# Designing a nanobody against a Bacillota tail assembly chaperone

The target is a tail assembly chaperone from Bacillota, or possibly one domain of it. The site spans several helices and a short connecting loop.

Target sequence: MSYYPIELDKVRNFKYGMKALSLIEKKFKKPIAEIEAMQTGALSMEEYSVIMWAGLQHEDKDLTPDKVMELIDEHSSLMEATKIMWEALNSVFKTGEETGETKEKNK

Starting nanobody: EVQLVESGGGLVQTGGSLRLSCTASGSTFSIRPTGWYRQVPGTQYELVAGITRSGSIKYEDSVKGRFTISRDNAKNTLYLQMNSLKPEDTGMYYCAGISTPFGFLSWGQGTQVTVSS

In silico complex, binder last:
């Protein structure tokens, strides 16, 4: 897929591979598909911090959710960071989504 | 590009009320406003209230019982009724919404709420 860069203390890249998705599921204690906030975007700042951290951890395993939010506050903005984060997440779900509406069970 | 437009902010005294509105405009894709965030000066953003697709509602603890989120689907408008306002509610209030199914988050430009003592 593509790189999803964000300018922080240095350019860092969001990536939502299997490890990042697993970290998110562990924090929310639910499979990704069952997390309604992910579908609506009505996330708390704590939830955003975890999701952003999970996507950035692949380049720097010493990051924490709190440190990520500090970096965004200092070098970027919540508006910019959420835009890039959602683009990166959408690229992963878009691959599944390519068949999702018609294969979506239901309804 | 679809824009979210907030209105209803202003200056109000402690104990007063305001009603914020957020309307999605210009859309050939439906962006549904789903949540209100605020930034209090000197702090991080916080989710004030959100409404899920299933209709579940969440509120930040300090606003529970004072604020009510609602949505008019026919007008694609999200409301925040704010009662019993306190000086700590002062801040810039932003509406946020997301296109379906896995779209992009959109933010409004914000509306200022100032609660004087």
């Amino acid at each position: 897929m593509s790189y999803y860069p964000i300018e922080l203390d240095k350019v860092r890249n969001f990536k939502y591979g299997m490890k990042a998705l697993s970290l998110i599921e562990k924090k929310f204690k639910k499979p990704i598909a069952e997390i309604e906030a992910m579908q609506t975007g009505a996330l708390s700042m704590e939830e955003y911090s975890v999701i952003m951290w999970a996507g950035l951890q692949h380049e720097d395993k010493d990051l924490t959710p709190d440190k990520v939010m500090e970096l965004i506050d200092e070098h970027s903005s919540l508006m910019e960071a959420t835009k890039i984060m959602w683009e990166a997440l959408n690229s992963v779900f878009k691959t599944g989504e390519e068949t999702g509406e018609t294969k979506e069970k239901n309804k | 590009e679809v824009q979210l437009v907030e209105s209803g902010g202003g200056l109000v005294q402690t104990g007063g009320s305001l009603r914020l509105s957020c309307t999605a405009s210009g859309s050939t894709f439906s962006i549904r406003p789903t949540g209100w965030y605020r930034q209090v000066p000197g702090t991080q953003y916080e989710l004030v209230a959100g409404i899920t697709r299933s209709g579940s509602i969440k509120y930040e603890d300090s606003v529970k019982g004072r604020f009510t989120i609602s949505r008019d689907n026919a007008k694609n408008t999200l409301y925040l009724q704010m009662n019993s306002l306190k000086p700590e509610d002062t801040g810039m209030y932003y509406c946020a919404g997301i296109s379906t199914p896995f779209g992009f988050l959109s933010w409004g430009q914000g509306t200022q709420v100032t609660v004087s003592s």

Structures and outcomes here all come from computation, not laboratory measurement. Numbering runs sequentially along each chain, without an antibody scheme, and mutations are always in the binder.

## 1. p.Arg53Ser/p.Ile98Arg

Arg53 in CDR2 grazes target Thr40, while Ile98 in CDR3 rests against it. Does mutating both make a better or a worse binder?

A far better one, by prediction, and it becomes the running best. Ser53 hydrogen-bonds to target Gln39. Arg98 lies against target Thr40 and Trp86 and bonds to the backbone of Met38 and Gln39. These polar links probably help, though neither mutation is tested alone.

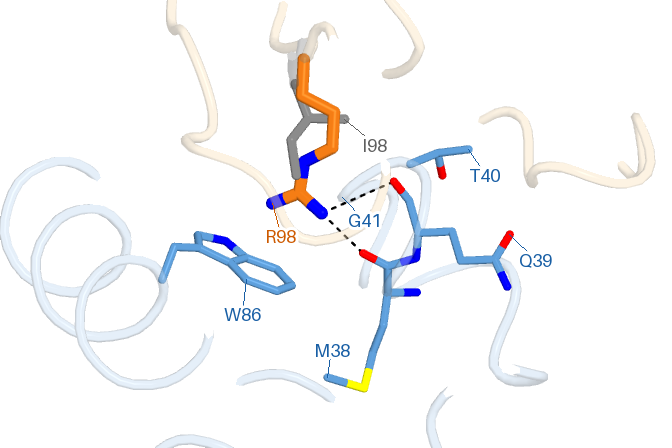
Mutation p.Ile98Arg, old side chain gray and new orange, with target Met38, Gln39, Thr40 and Trp86 in blue. Each close-up shows one of several predicted models, with close polar atoms joined by dashes; the text goes by what most predictions agree on, which may be fewer bonds.

## 2. p.Arg98Val/p.Gly103Ser

Arg98 holds those backbone bonds, and Gly103 in CDR3 brushes target Trp86 and Asn90. How does this variant compare with the running best?

It is predicted to bind about equally and is not kept. Val98 retains only target Thr40, and Ser103 adds no firm contact. The contacts do not explain why the lost bonds cost so little.

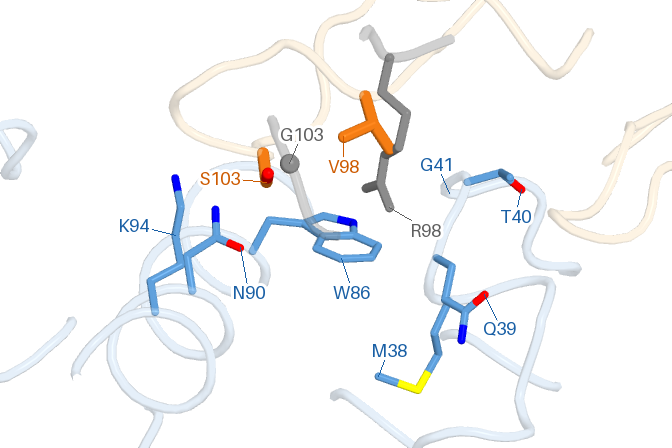
Mutations p.Arg98Val/p.Gly103Ser with target Thr40, Trp86 and Asn90.

## 3. p.Gly50Pro/p.Thr52Ser

In CDR2, Gly50 just reaches target Ala42, while Thr52 hydrogen-bonds to target Glu36 and touches Ala37. Is this pair an improvement or a liability?

A severe predicted liability, with no reliable binding arrangement found. Proline may distort the backbone, and serine lacks threonine's methyl group for packing.

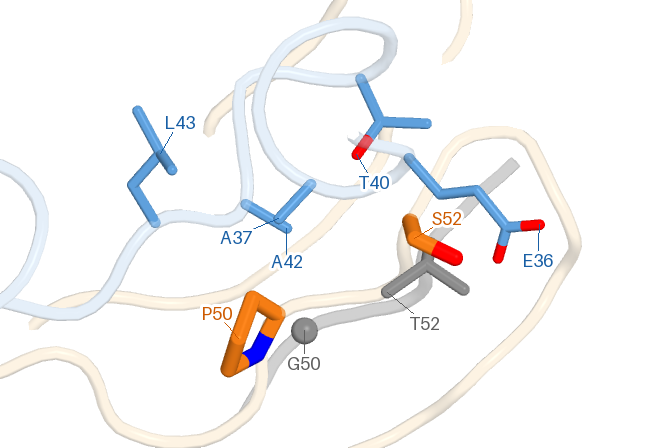
Mutations p.Gly50Pro/p.Thr52Ser laid onto the earlier pose, with target Glu36, Ala37 and Ala42.

## 4. p.Gly103Pro

Gly103 lightly touches target Trp86 and Asn90. Is proline here harmful or helpful?

Very harmful, apparently: the prediction cannot place the binder with confidence. Since serine was tolerated in variant 2, proline's rigidity or missing backbone NH is the likely problem.

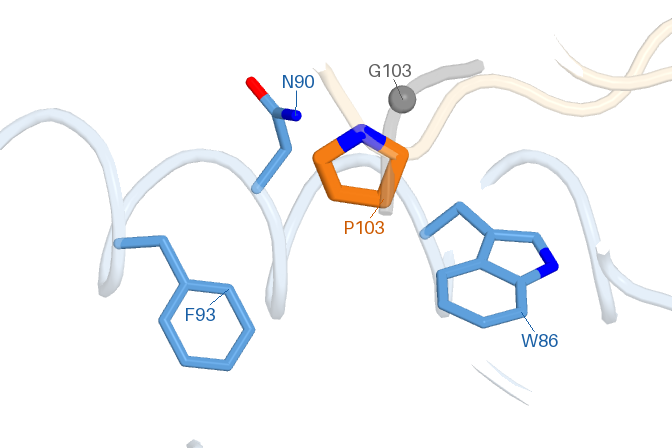
Mutation p.Gly103Pro laid onto the earlier pose, with target Trp86, Asn90 and Phe93.

## 5. p.Ile51Leu/p.Lys58Arg

In CDR2, Ile51's backbone bonds to target Thr40. Lys58 bonds to the backbone of target Ala42 and forms a salt bridge with Glu47. Is this variant a better or a worse binder?

A better one, as modelled, and both mutations carry forward. Those bonds persist, and Arg58 also leans on target Ala37. Its broader charged group may fit better, though Leu51 could contribute.

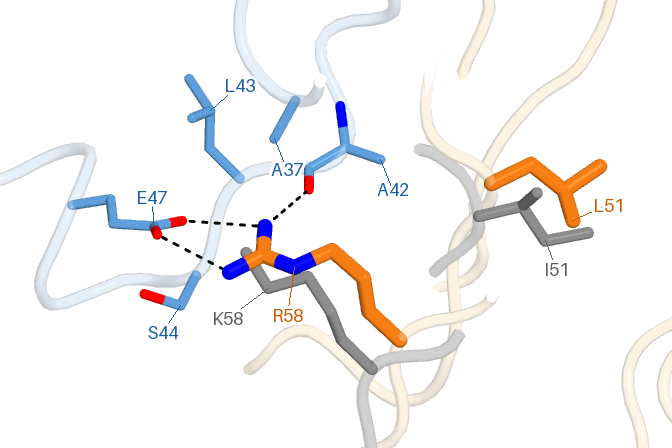
Mutations p.Ile51Leu/p.Lys58Arg with target Ala37, Ala42 and Glu47.

## 6. p.Gly50Ala/p.Phe102Trp

Gly50 borders target Ala42, and Phe102 in CDR3 nestles among target Ile32, Met38, Gln39, Trp86 and Phe93. How does binding compare when both grow?

It is predicted to be much weaker. Trp102 keeps those neighbours and adds a backbone bond to target Gln39, while Ala50 presses on target Ala42. However, binder Leu51 loses its bond to target Thr40, and binder Leu47 and Ser53 lose packing. The added bulk may nudge the target's loop away.

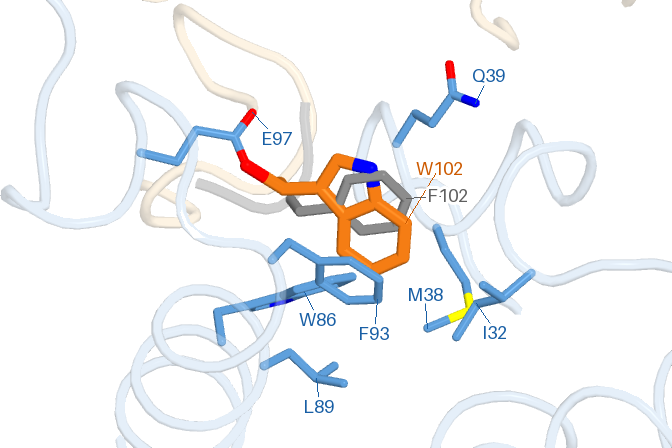
Mutation p.Phe102Trp with target Ile32, Met38, Gln39, Trp86 and Phe93.

## 7. p.Gly50Phe/p.Ser54Tyr

Gly50 skims target Ala42, and Ser54 in CDR2 hydrogen-bonds to target Glu36. Do two aromatic rings improve binding, or are they a liability?

They are a predicted liability. The binder sits differently, with Phe50 against target Gln39 and Thr40, and Tyr54 against target Ala33 and Gln39. The original arrangement probably lacks room for them.

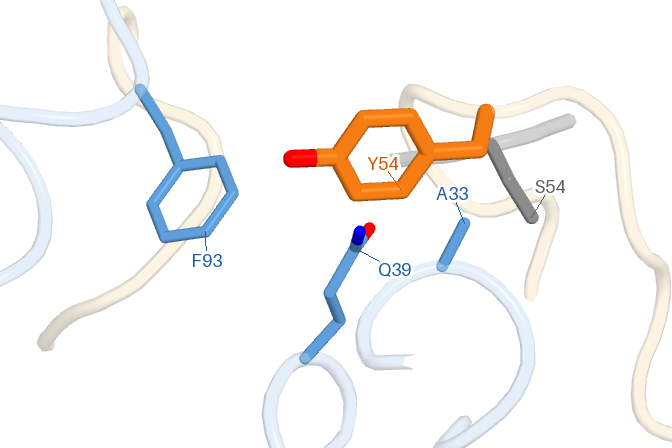
Mutation p.Ser54Tyr with target Ala33 and Gln39, the old binder laid onto the new pose.

## 8. p.Gly50Glu/p.Arg98Met

Gly50 lies beside target Ala42, and Arg98 bonds to the backbone of target Met38 and Gln39. Is this pair harmful or helpful?

Very harmful, the prediction suggests, and no dependable pose emerges. Losing Arg98 was tolerated in variant 2, so suspicion falls on crowding a charge into position 50.

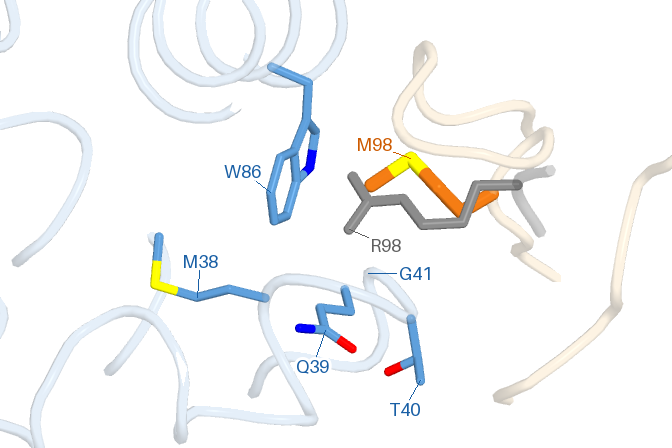
Mutation p.Arg98Met with target Met38, Gln39, Thr40 and Trp86.

## 9. p.Phe104Gln

Phe104 in CDR3 hardly meets target Lys83. Does glutamine make a better or a worse binder?

Neither; predicted binding stays comparable, and the running best stands. Gln104 settles against target Lys83, and the ring seems dispensable.

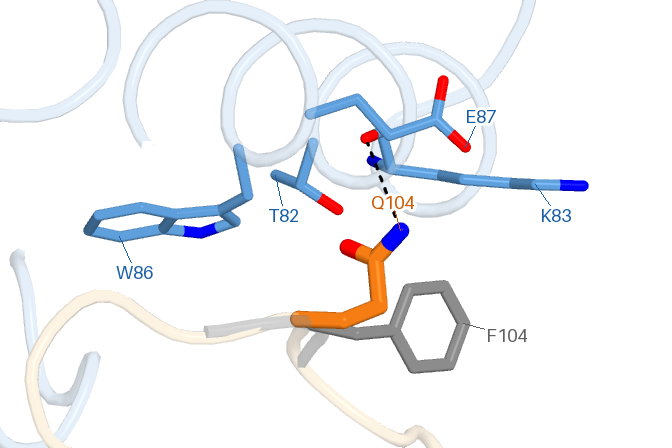
Mutation p.Phe104Gln with target Lys83, Trp86 and Glu87.

## 10. p.Thr52Arg/p.Ser53Glu

Thr52 and Ser53 hydrogen-bond to target Glu36 and Gln39, respectively. How does a variant with two charges here compare?

It is expected to bind far more weakly. Both residues still touch the target, but both bonds vanish, and binder Arg58 leaves target Ala37. Long side chains probably miss the geometry that short hydroxyls provide, and Glu53 may repel target Glu36.

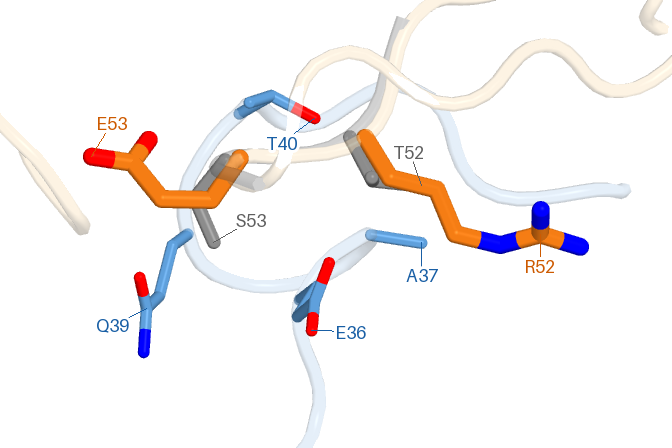
Mutations p.Thr52Arg/p.Ser53Glu with target Glu36, Ala37 and Gln39.

## 11. p.Leu105His

Leu105 in CDR3 rests on target Trp86. Is histidine an improvement or a liability?

It improves predicted binding and joins the running best. His105 keeps that contact, while binder Arg98 and the Gly103 backbone gain bonds to target Asn90. Arg98 also meets target Gly41 but loses its Gln39 bond, and binder Phe102 leaves target Ile32 and Met38. The benefit may come indirectly, from CDR3 resettling.

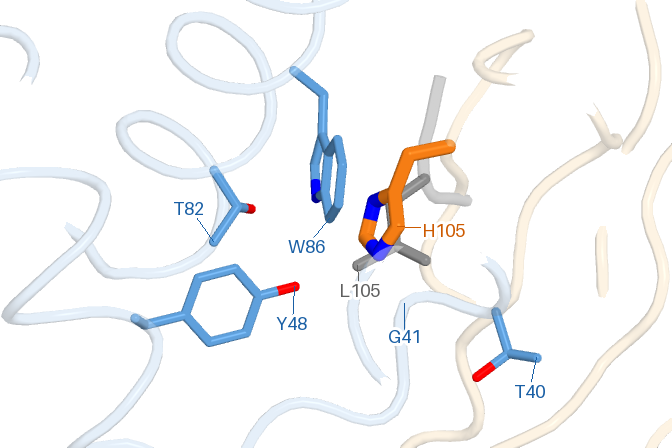
Mutation p.Leu105His with target Gly41, Tyr48 and Trp86.

## 12. p.Phe102Thr/p.Phe104Gln

Phe102 now touches target Phe93 and bonds through its backbone to target Asn90, which Phe104 only grazes. Is removing both rings harmful or helpful?

Helpful, by prediction, and both mutations are kept. The new residues merely brush target Asn90, but binder Arg98 regains its bond to the target's Gln39 backbone. Gln104 alone was neutral earlier, which hints at Thr102, although the background has changed.

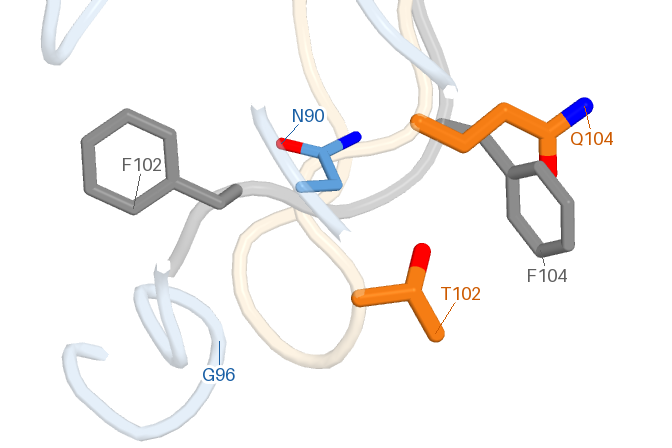
Mutations p.Phe102Thr/p.Phe104Gln with target Asn90 and Gly96, the old binder laid onto the new pose.

## 13. p.Ser56Asp/p.Arg58Leu

Ser56 in CDR2 skirts target Glu36, while Arg58 engages target Ala37, Ala42 and Glu47. Does this pair make a better or a worse binder?

A far worse one, as computed. Asp56 puts negative charge near target Glu36, and Leu58 gives up the salt bridge and hydrogen bond. Both plausibly suit this acidic surface poorly.

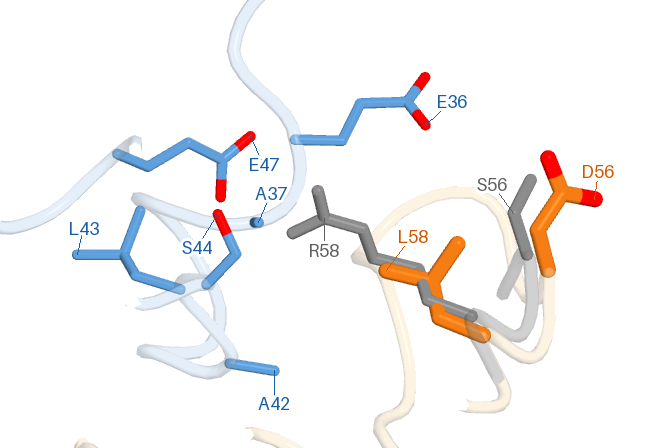
Mutations p.Ser56Asp/p.Arg58Leu with target Glu36, Ala42 and Glu47.

## 14. p.Ser53Arg/p.Thr100His

Ser53 bonds to target Gln39, whereas Thr100 in CDR3 has no consistent partner. How does this variant compare with the running best?

It is predicted to bind more weakly. Arg53 touches target Gln39 without the hydrogen bond, and His100 finds no lasting contact, so position 53 is the likelier cause.

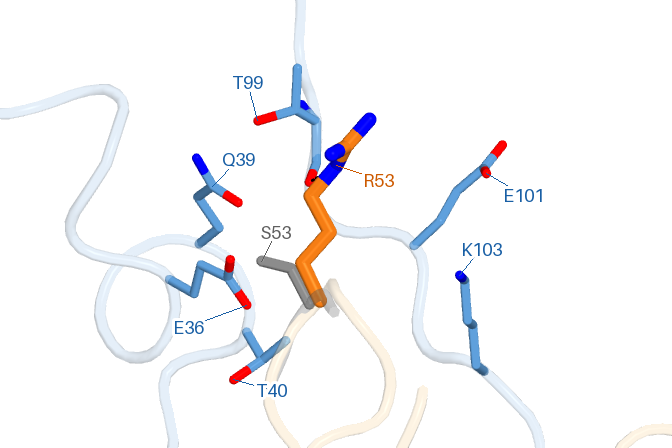
Mutation p.Ser53Arg with target Glu36, Gln39 and Thr40.

## 15. p.Pro101Tyr

Pro101 in CDR3 shares a backbone hydrogen bond with target Gly96. Does tyrosine improve binding, or is it a liability?

Neither; it is modelled as neutral and is not kept. Tyr101 has no stable contact, suggesting that the bond matters little.

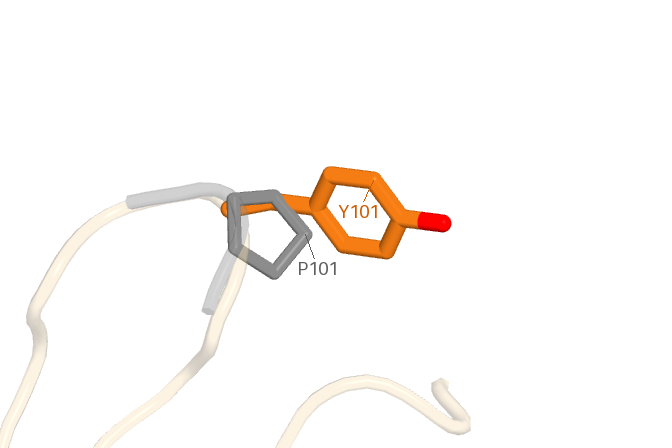
Mutation p.Pro101Tyr, the old binder laid onto the new pose, with no target residue close enough to draw.

## 16. p.Ser53Arg/p.Thr102Phe

Ser53 bonds to target Gln39, and Thr102 brushes target Asn90. Is restoring both starting residues harmful or helpful?

Harmful, the prediction suggests. Yet Arg53 bonds to target Gln39 this time, and Phe102's backbone bonds to target Asn90, so the contacts leave the decline unexplained.

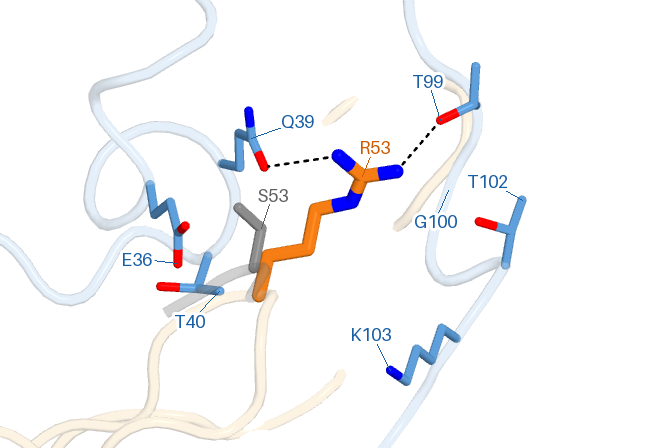
Mutation p.Ser53Arg beside target Glu36, Gln39 and Thr40.

## 17. p.Ser53Leu/p.Arg58Asp

Ser53 bonds to target Gln39, and Arg58 pairs with target Glu47. Do these mutations make a better or a worse binder?

A far worse one, by prediction. Leu53 lies against target Glu36, Gln39 and Thr40, and the binder's backbone gains bonds to that glutamate, but Asp58 holds no partner. Losing the salt bridge and neighbouring contacts probably outweighs those gains.

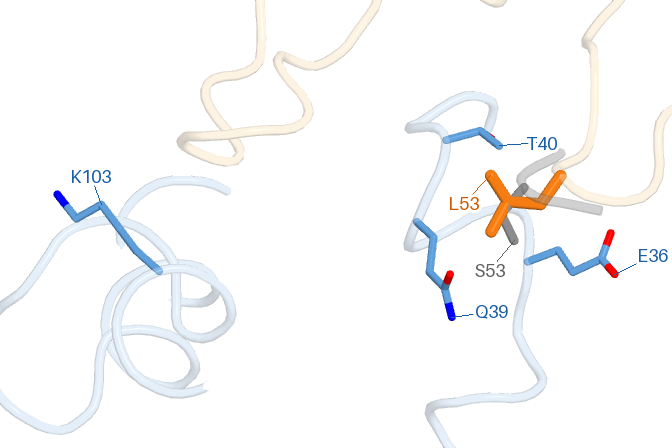
Mutation p.Ser53Leu with target Glu36, Gln39 and Thr40.

## What this target wants

Variant 12 is the overall best, predicted to bind far better than the start. It carries p.Ile51Leu/p.Arg53Ser/p.Lys58Arg/p.Ile98Arg/p.Phe102Thr/p.Phe104Gln/p.Leu105His.

Final sequence: EVQLVESGGGLVQTGGSLRLSCTASGSTFSIRPTGWYRQVPGTQYELVAGLTSSGSIRYEDSVKGRFTISRDNAKNTLYLQMNSLKPEDTGMYYCAGRSTPTGQHSWGQGTQVTVSS

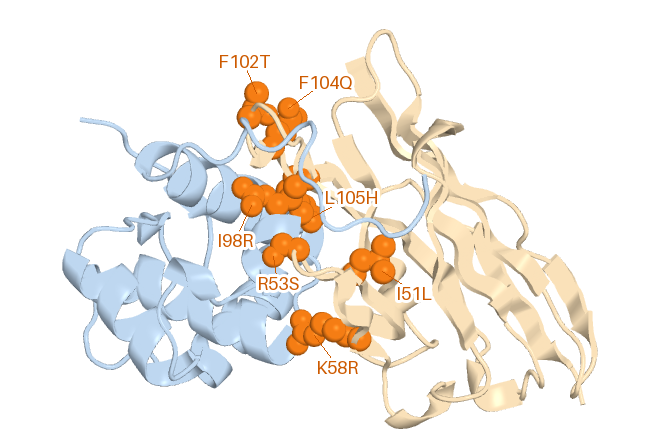
The final complex, target pale blue and binder pale orange, with side chains that differ from the start as orange spheres.

In CDR2, the predictions favor short hydroxyl side chains at 52 to 54, facing target Glu36 and Gln39, and a positive charge at 58 for target Glu47. In CDR3, they favor histidine at 105, which ends up against target Trp86 and bonded to target Tyr48, and the polar pair Thr102 and Gln104. Binder Arg98 supplies hydrogen bonds but appears replaceable.

Binder Thr34, Tyr37 and Leu47 hold the target's Thr40 to Met45 stretch, while binder Tyr45, Tyr94 and Trp107 cover the hydrophobic patch at target Leu78 and Met79. None of these was varied.

The predictions argue against proline at binder position 103, acidic residues in CDR2, and anything larger than glycine at 50, though the last two lessons rest on paired mutations.